Researcher: The most distinctive residue of this site is the histidine in the haem-binding motif of the target, a cytochrome c from Paracoccaceae. Around it lie basic loop residues and a helix with small and apolar side chains. The binder is an 89-residue minibinder. Here are both sequences.

Target: MKFAHALVIATTFGISPGLLAAQDYSAAVKARQGQFRIMALNLGVLGGMAKGEIAYDAEMAEMAAENLEMISELHEAPLWLEDSSNMDIEGTRALPSIWDENEDFLAKWAAFGEAAEQLEEIADDGQAGLGAAVGAVGKTCGACHDAHRQPSS

Starting binder: SEFEGLSDDEAEERFDERLDRELEEFREEHPDSEELVERLREAAESRDGLESFQPPDNLEGVSEETREDFKRLLGKIFRAFLEVFVTQM

Modelled complex:
């Protein structure tokens, strides 16, 4: 009679926590896309000032550059949940390489951070150096997109 | 914005159409701009080139007015490019 109870324990293993790990991937995708919209707005203002489309204003240039630098220091992990690539979620162009080649992704994000820090250091010093610093940030955007964004159709 | 509500592919097509139109209008307005326009077209053929494109400072035969107007064009194109291509992750 005591021997029959051992078999029942083996059948209760089938409940998978994976179904309960329904993290809000849609919210994380929307959040990182929002982060990139903030980045695009601030870098665009600085680029416009550098090129004479927008009148240079040292205080606004400093605020825009500071925003980029601060974004580079956010903890990115909550925005980049595993299994939130373009193979898993509709409406993102993020490639699986962000996770499969995570050291490269992190290195490219760090390169953005370094360029953003340098831009922040000179943004309120006048228009003259702004173009080169914005260009340096732009190169880091392209490097990441080449490696980790789905190509255009 | 002219890109609001568009899918990613629609926004990229819209950007390409705008870039072509802006460059044609600039070339017509500025007869001395052919080299500047050609360099920007070459940069645009590899998307990464637009992110960091810098026009040459002292291109012969190009007036200061044309160079300053080209810089303003670049500012407009750069902002549109960022809106379309940076936000797709």
């Amino acid at each position: 009679m005591k021997f029959a109870h051992a078999l029942v324990i083996a059948t209760t293993f089938g409940i998978s926590p994976g179904l309960l790990a329904a993290q809000d991937y849609s919210a994380a995708v929307k959040a990182r896309q929002g982060q990139f919209r903030i980045m695009a707005l601030n870098l665009g203002v600085l680029g416009g000032m550098a090129k004479g489309e927008i009148a240079y204003d040292a205080e606004m240039a400093e605020m825009a550059a500071e925003n980029l630098e601060m974004i580079s220091e956010l903890h990115e992990a909550p925005l980049w949940l595993e299994d939130s690539s373009n193979m898993d979620i509709e409406g993102t162009r993020a490639l699986p390489s962000i996770w499969d080649e995570n050291e490269d992704f992190l290195a490219k994000w760090a390169a953005f951070g370094e360029a953003a820090e340098q831009l922040e250091e000179i943004a309120d010093d006048g228009q003259a150096g702004l173009g080169a610093a914005v260009g340096a940030v732009g190169k880091t955007c392209g490097a990441c997109h080449d490696a980790h964004r789905q190509p255009s159709s | 914005s002219e890109f609001e509500g568009l899918s990613d592919d629609e926004a990229e097509e819209r950007f390409d159409e705008r870039l072509d139109r802006e460059l044609e209008e600039f070339r017509e307005e500025h007869p001395d701009s052919e080299e500047l326009v050609e360099r920007l077209r070459e940069a645009a053929e590899s998307r990464d080139g637009l992110e960091s494109f810098q026009p040459p400072d002292n291109l012969e035969g190009v007036s200061e007015e044309t160079r300053e107007d080209f810089k303003r064009l670049l500012g407009k194109i750069f902002r549109a490019f960022l809106e379309v291509f940076v936000t797709q992750m």

What does the baseline do there?

Modeller: That histidine is H145, and the binder's V86 and M89 pack on it. Elsewhere, binder E12 pairs with target R93, and binder R79 with target E53. All of this is modelled: the structures and the outcomes come from a structure prediction model, and no assay has measured binding.

Researcher: Take T87 first, in the loop after the binder's helix 4, where it packs on target R37. What does T87->W do?

Modeller: The mutation is predicted to boost binding, so this mutant becomes the baseline. W87 still packs on R37 and adds Q33 and F36, probably because the larger aromatic ring covers more surface. Binder D8 loses its packing on R93.

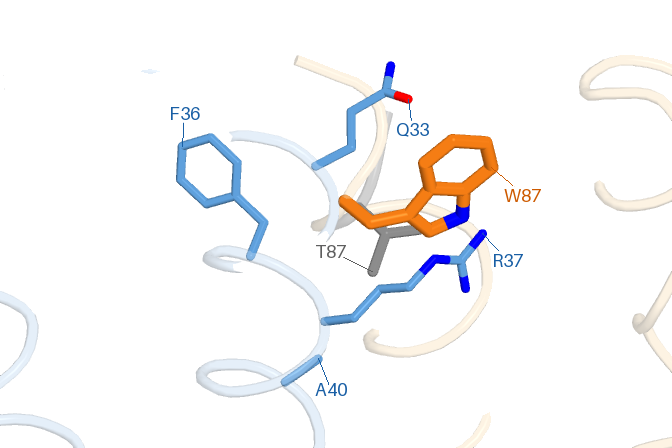
Close-up of T87->W, old side chain gray and new one orange, with target residues Q33, F36, R37 and A40 in blue. Throughout, dashed lines are the polar contacts of just the one model drawn; only those that persist from model to model count as bonds in the text.

Researcher: Next is E12->M/Q54->E. E12 sits in helix 1, and Q54 in the loop before helix 4.

Modeller: Binding is predicted to diminish, and the baseline stays. E12 had a salt bridge with R93 and an H-bond to S152; M12 holds no steady contact. Q54 bonded to the backbone of G131, which E54 only grazes. Losing the negative charge facing R93 likely hurts, but the binder also shifts, and the two mutations are not separated.

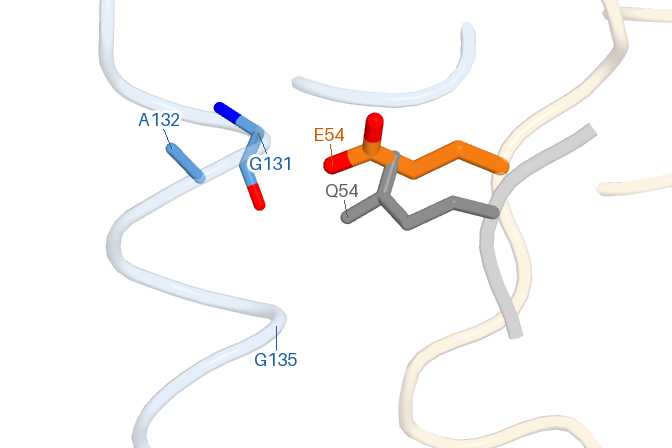
Close-up of Q54->E, with target residues G131, A132 and G135.

Researcher: What about K71->W/L82->V, both in helix 4? K71 packs on target K51, and L82 on A40 and L43.

Modeller: This mutant is predicted to diminish binding greatly, so it is dropped. The model finds no placement it trusts, which means the new contacts can't be read. Valine is smaller than leucine and may fill the A40/L43 patch less well, but W71 could equally be at fault.

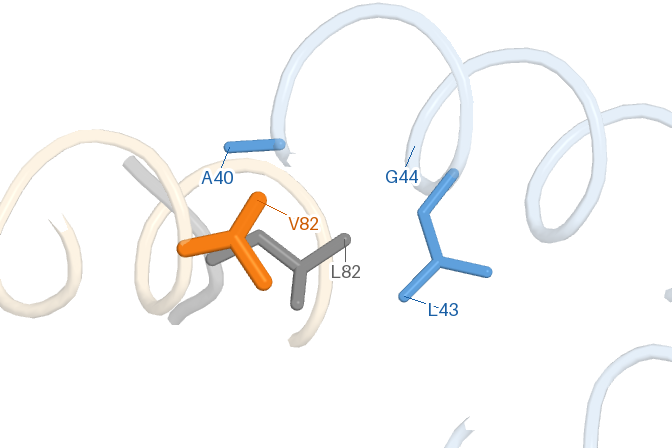
Close-up of L82->V, with target residues A40, L43 and G44.

Researcher: Now S52->D/F53->M, at the end of helix 3 and just after it. S52 packs on target K139, while F53 has no steady contact.

Modeller: Predicted binding gets a boost, and the baseline now carries both mutations. D52 still packs on K139, where a negative charge plausibly suits the lysine, though no salt bridge appears. M53 just brushes K51. The contacts explain little of the gain, and it can't be assigned to either mutation.

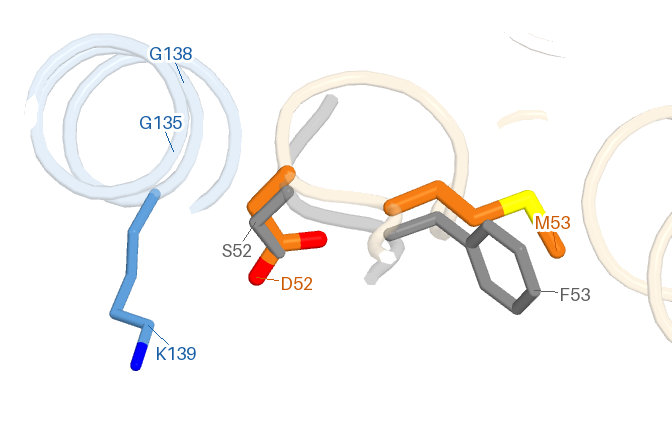
Close-up of S52->D/F53->M, with target residues G135, G138 and K139.

Researcher: Then E51->M/K76->R/F85->W. E51 is in helix 3 and packs on G138 and C141. K76 and F85 are in helix 4, against E53 and at the backbone of R149.

Modeller: Together they are predicted to boost binding, and the mutant is the new baseline. W85 keeps its backbone H-bond to R149, packs on C141, G142 and H145, and H-bonds to H145; its broad aromatic side chain probably helps. M51 keeps G138, loses C141 and gains a backbone H-bond to K51. R76 has only a light touch on E53. Credit stays shared among the three.

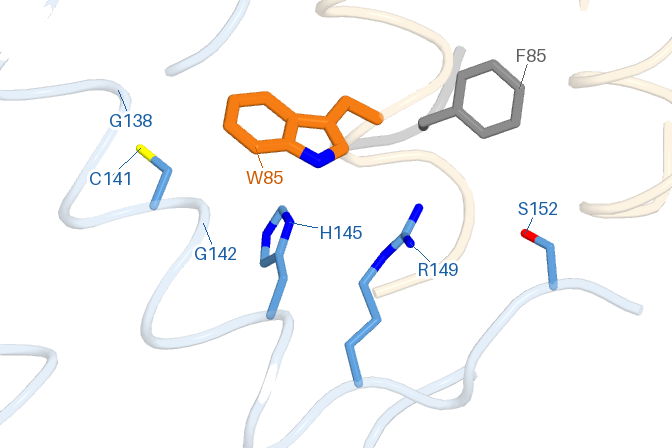
Close-up of F85->W, with target residues G138, C141, G142, H145, R149 and S152.

Researcher: R79, in helix 4, packs on G44 and forms a salt bridge with E53. Does R79->W keep that working?

Modeller: No, the mutation is predicted to diminish binding by a wide margin, and the baseline keeps R79. W79 packs on L41, G44 and V45 and still H-bonds to E53, but the salt bridge is gone. The likely cost is the positive charge opposite E53, which extra packing does not repay.

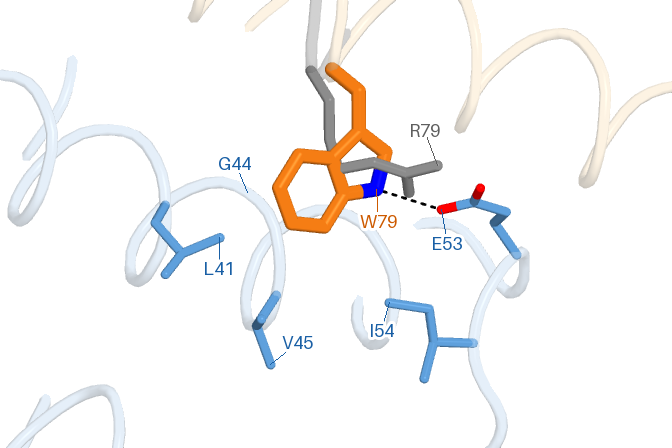
Close-up of R79->W, with target residues L41, G44, V45, E53 and I54.

Researcher: P55, in the loop before helix 4, packs on K51. How does P55->Q fare?

Modeller: Badly: binding is predicted to diminish greatly, and P55 stays in the baseline. Q55 has no steady contact, perhaps because a polar side chain is a poorer packing partner. Binder E4 also loses its salt bridge with R37, and D8 its packing on R93. One lost contact at position 55 hardly accounts for so large a drop.

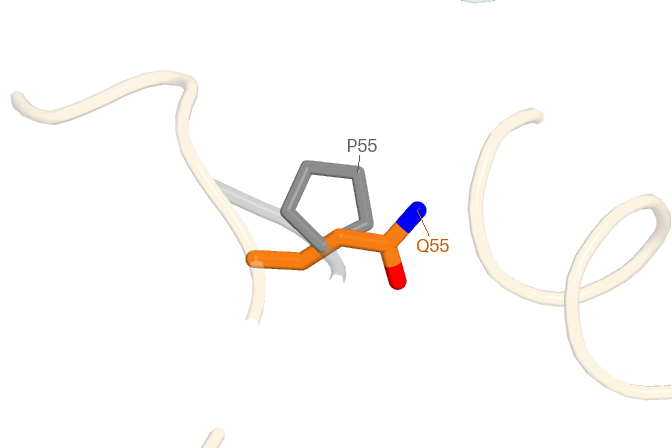
Close-up of P55->Q, the old binder laid onto the new pose, with no target residue near enough to draw.

Researcher: And D9->S/P55->W? D9 is in helix 1 and H-bonds to S153, both side chain and backbone.

Modeller: This mutant is also predicted to diminish binding greatly, leaving the baseline unchanged. Neither S9 nor W55 makes a steady contact, and the binder moves on the target. Serine lacks aspartate's negative charge, a plausible loss beside basic R93, but the mutant can't say which mutation does the damage.

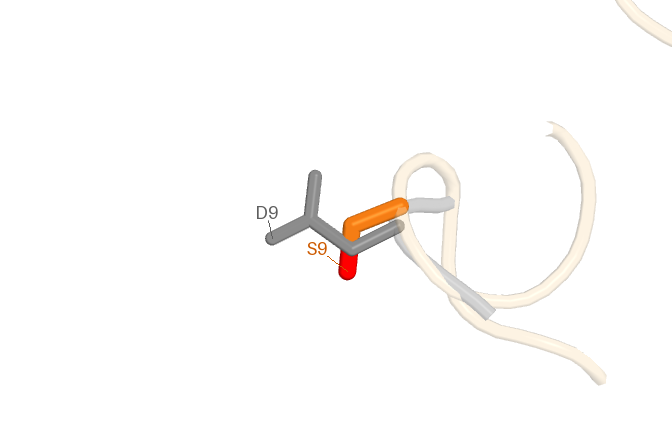
Close-up of D9->S, the old binder laid onto the new pose, with no target residue near enough to draw.

Researcher: Consider P55->S/F78->V. F78, in helix 4, packs on G44, G47 and K51.

Modeller: A large loss of binding is predicted, and the baseline stands. The pose is too uncertain to interpret. Valine is smaller than phenylalanine and may cover less of that surface, but P55 changes too, so neither mutation can be blamed alone.

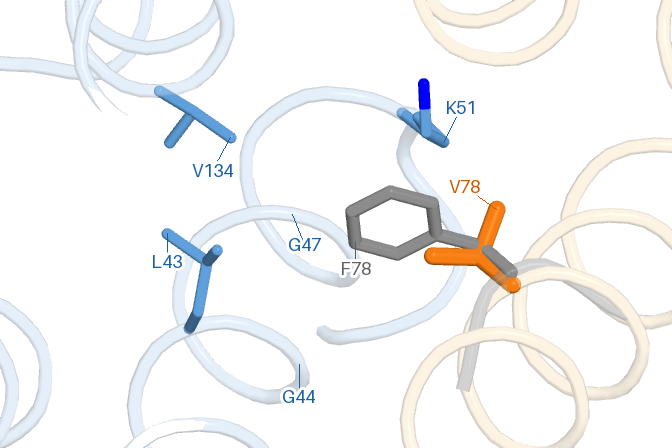
Close-up of F78->V, the variant laid onto the earlier pose, with target residues L43, G44, G47, K51 and V134.

Researcher: What of M53->A/R79->F/L82->K? In the baseline, M53 makes a backbone H-bond to K51, R79 pairs with E53, and L82 packs on L43.

Modeller: Binding is predicted to diminish greatly, so none of these is kept. Again the model gives no reliable pose. F79 cannot pair with E53, and K82 would bring a charge to apolar L43; either could contribute.

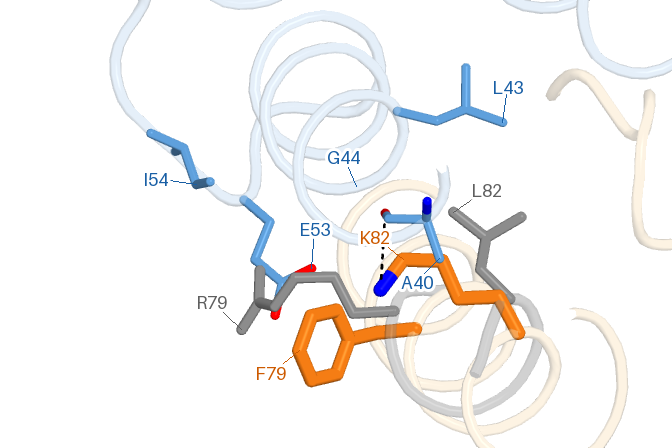
Close-up of R79->F/L82->K, with target residues A40, L43, G44, E53 and I54.

Researcher: A gentler swap at 79, then: L74->E/R79->K. L74 is in helix 4, packing on K51.

Modeller: This one is predicted to diminish binding, and the baseline holds. On paper the local contacts look sound: E74 gains a salt bridge with K51, and K79 keeps both G44 and the salt bridge with E53. Farther away, E4 loses R37 and D9 loses its H-bond to the backbone of S153. The contacts near the mutations don't explain the result.

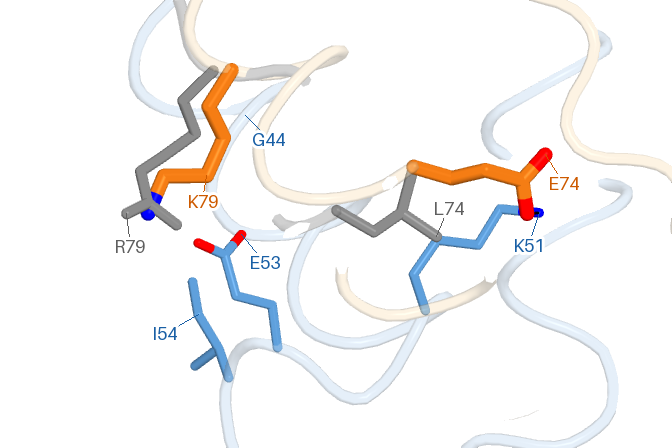
Close-up of L74->E/R79->K, with target residues G44, K51, E53 and I54.

Researcher: Next, M51->F/V86->L. M51 packs on G138 and makes a backbone H-bond to K51; V86, in helix 4, packs on F36 and A40.

Modeller: The pair is predicted to boost binding and enters the baseline. F51 gives up the backbone H-bond but packs on L43, V134 and G138, so a larger apolar side chain probably suits this patch. L86 keeps A40 and loses F36. The two effects are not separated.

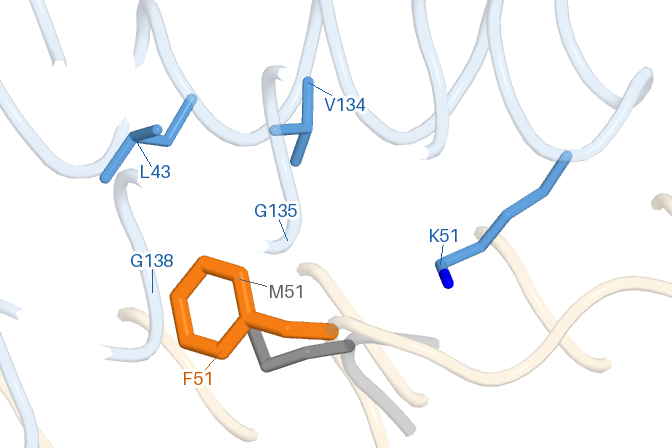
Close-up of M51->F, with target residues L43, K51, V134, G135 and G138.

Researcher: And F78->L/R79->Y/M89->S? M89, at the binder's end, packs on F36, W80 and R149, with backbone H-bonds to R32 and T92.

Modeller: Predicted binding falls sharply, and the baseline is unchanged. L78 loses G44, and Y79 loses the salt bridge with E53. S89 gains H-bonds to H145 and R149 but keeps only F36 of its packing and loses both backbone H-bonds. Serine is small and polar, a likely poor substitute beside W80, though all three mutations may matter.

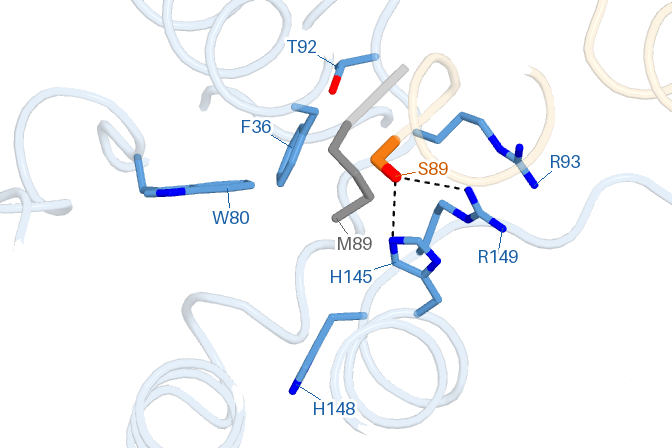
Close-up of M89->S, with target residues F36, W80, T92, R93, H145, H148 and R149.

Researcher: Try D48->Y/W87->T, which returns 87 to its starting residue. D48, in helix 3, lightly touches G138 and G142, while W87 packs on R37.

Modeller: A boost in binding is predicted, and this becomes the baseline. Y48 packs on C141, G142 and H145 and H-bonds to H145; an aromatic side chain with a polar group plausibly fits here. T87 packs on F36 and R37. D9 now has a salt bridge with R93, while E4 loses the one with R37. The gain belongs to the pair.

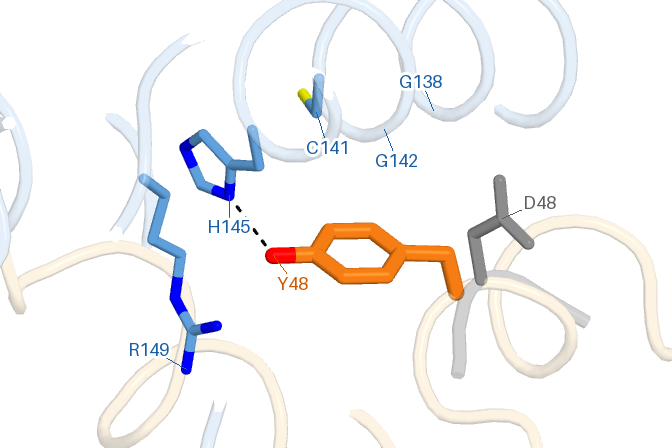
Close-up of D48->Y, with target residues G138, C141, G142, H145 and R149.

Researcher: Does D9->E, one carbon longer with the same charge, change anything?

Modeller: Binding is predicted to stay about the same, so the baseline keeps D9. D9 has a salt bridge with R93 and an H-bond to S153; E9 only skims both. The kept negative charge may be why so little changes.

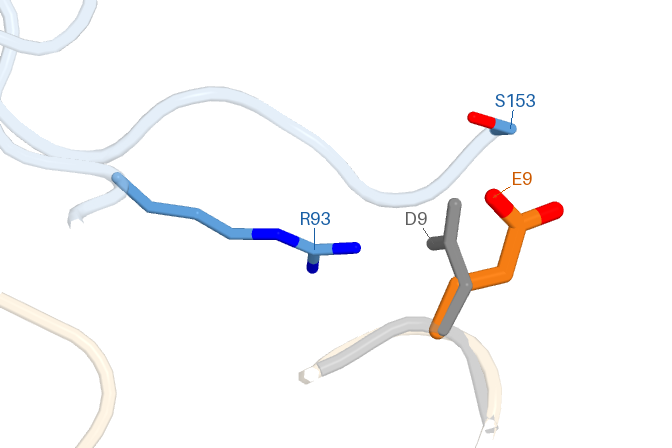
Close-up of D9->E, with target residues R93 and S153.

Researcher: Now L74->K/R79->I, with L74 still on K51 and R79 still paired with E53.

Modeller: The mutant is predicted to diminish binding greatly and is not carried forward. K74 still packs on K51, now with like charges together, and I79 keeps G44 but not the salt bridge. M53 and P55 also lose their contacts with K51. Charge is the likely problem, at one position or both.

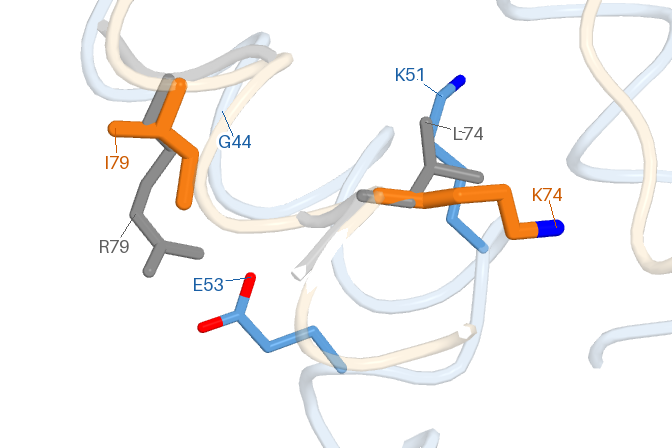
Close-up of L74->K/R79->I, with target residues G44, K51 and E53.

Researcher: And G75->S/F78->Y/L86->F, all in helix 4? G75 barely reaches E53, F78 packs on G47 and K51, and L86 on A40.

Modeller: Binding is predicted to diminish, and the baseline remains. S75 packs on E53. Y78 adds L43 and G44 and H-bonds to the backbone of L43. F86 swaps A40 for L43 and C141. Meanwhile R79 loses G44, T87 loses F36, and M89 loses H145. More local contacts don't bring a better prediction, and nothing in the contacts says why.

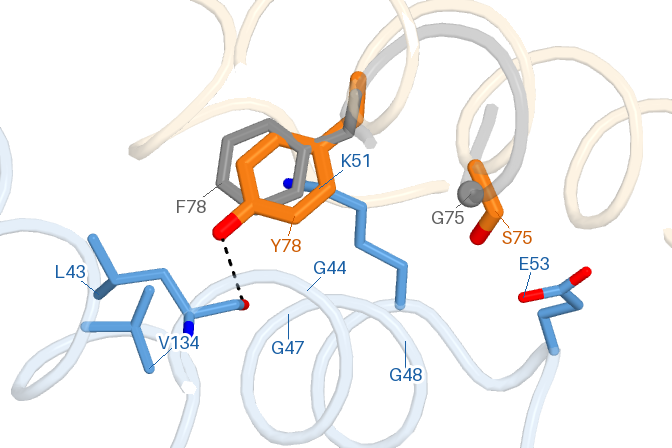
Close-up of G75->S/F78->Y, with target residues L43, G44, G47, G48, K51, E53 and V134.

Researcher: Which design is the overall best?

Modeller: The D48->Y/W87->T mutant, predicted to bind far better than the start. It differs from the start by D48->Y, E51->F, S52->D, F53->M, K76->R, F85->W and V86->L.

Final binder: SEFEGLSDDEAEERFDERLDRELEEFREEHPDSEELVERLREAAESRYGLFDMQPPDNLEGVSEETREDFKRLLGRIFRAFLEVWLTQM

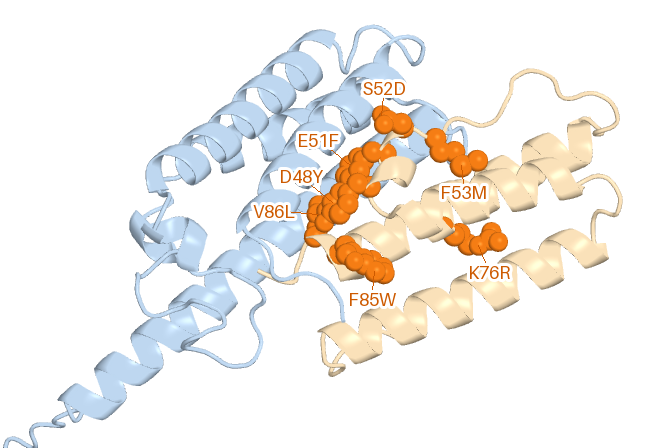
The whole final complex, target pale blue and binder pale orange, with side chains that differ from the start as orange spheres.

Researcher: So what does this target want from a binder?

Modeller: The predictions favor negative charge on helix 1 facing R93: D9 and E12 both pair with it, and D9->E costs little. Opposite E53 they favor arginine at 79. Tryptophan alone does badly there, and every mutant carrying another replacement also falls, even with lysine keeping the salt bridge.

Around K51, they favor apolar L74, P55 and F78. Avoid glutamine at 55; the other replacements at these three positions also lose, but always in company. Leucine at 82 covers A40 and L43, and valine or lysine there appears only in failing mutants.

Near H145 and C141, aromatic Y48 looks favorable, as does F51 against L43, V134 and G138, though each arrived with a partner mutation. M89 spans W80, H145 and R149, so a small polar residue there is a risk. Position 87 is more forgiving: both tryptophan and threonine appear in improved designs. Above all, judge a mutation by the whole interface, since added local contacts don't guarantee stronger predicted binding.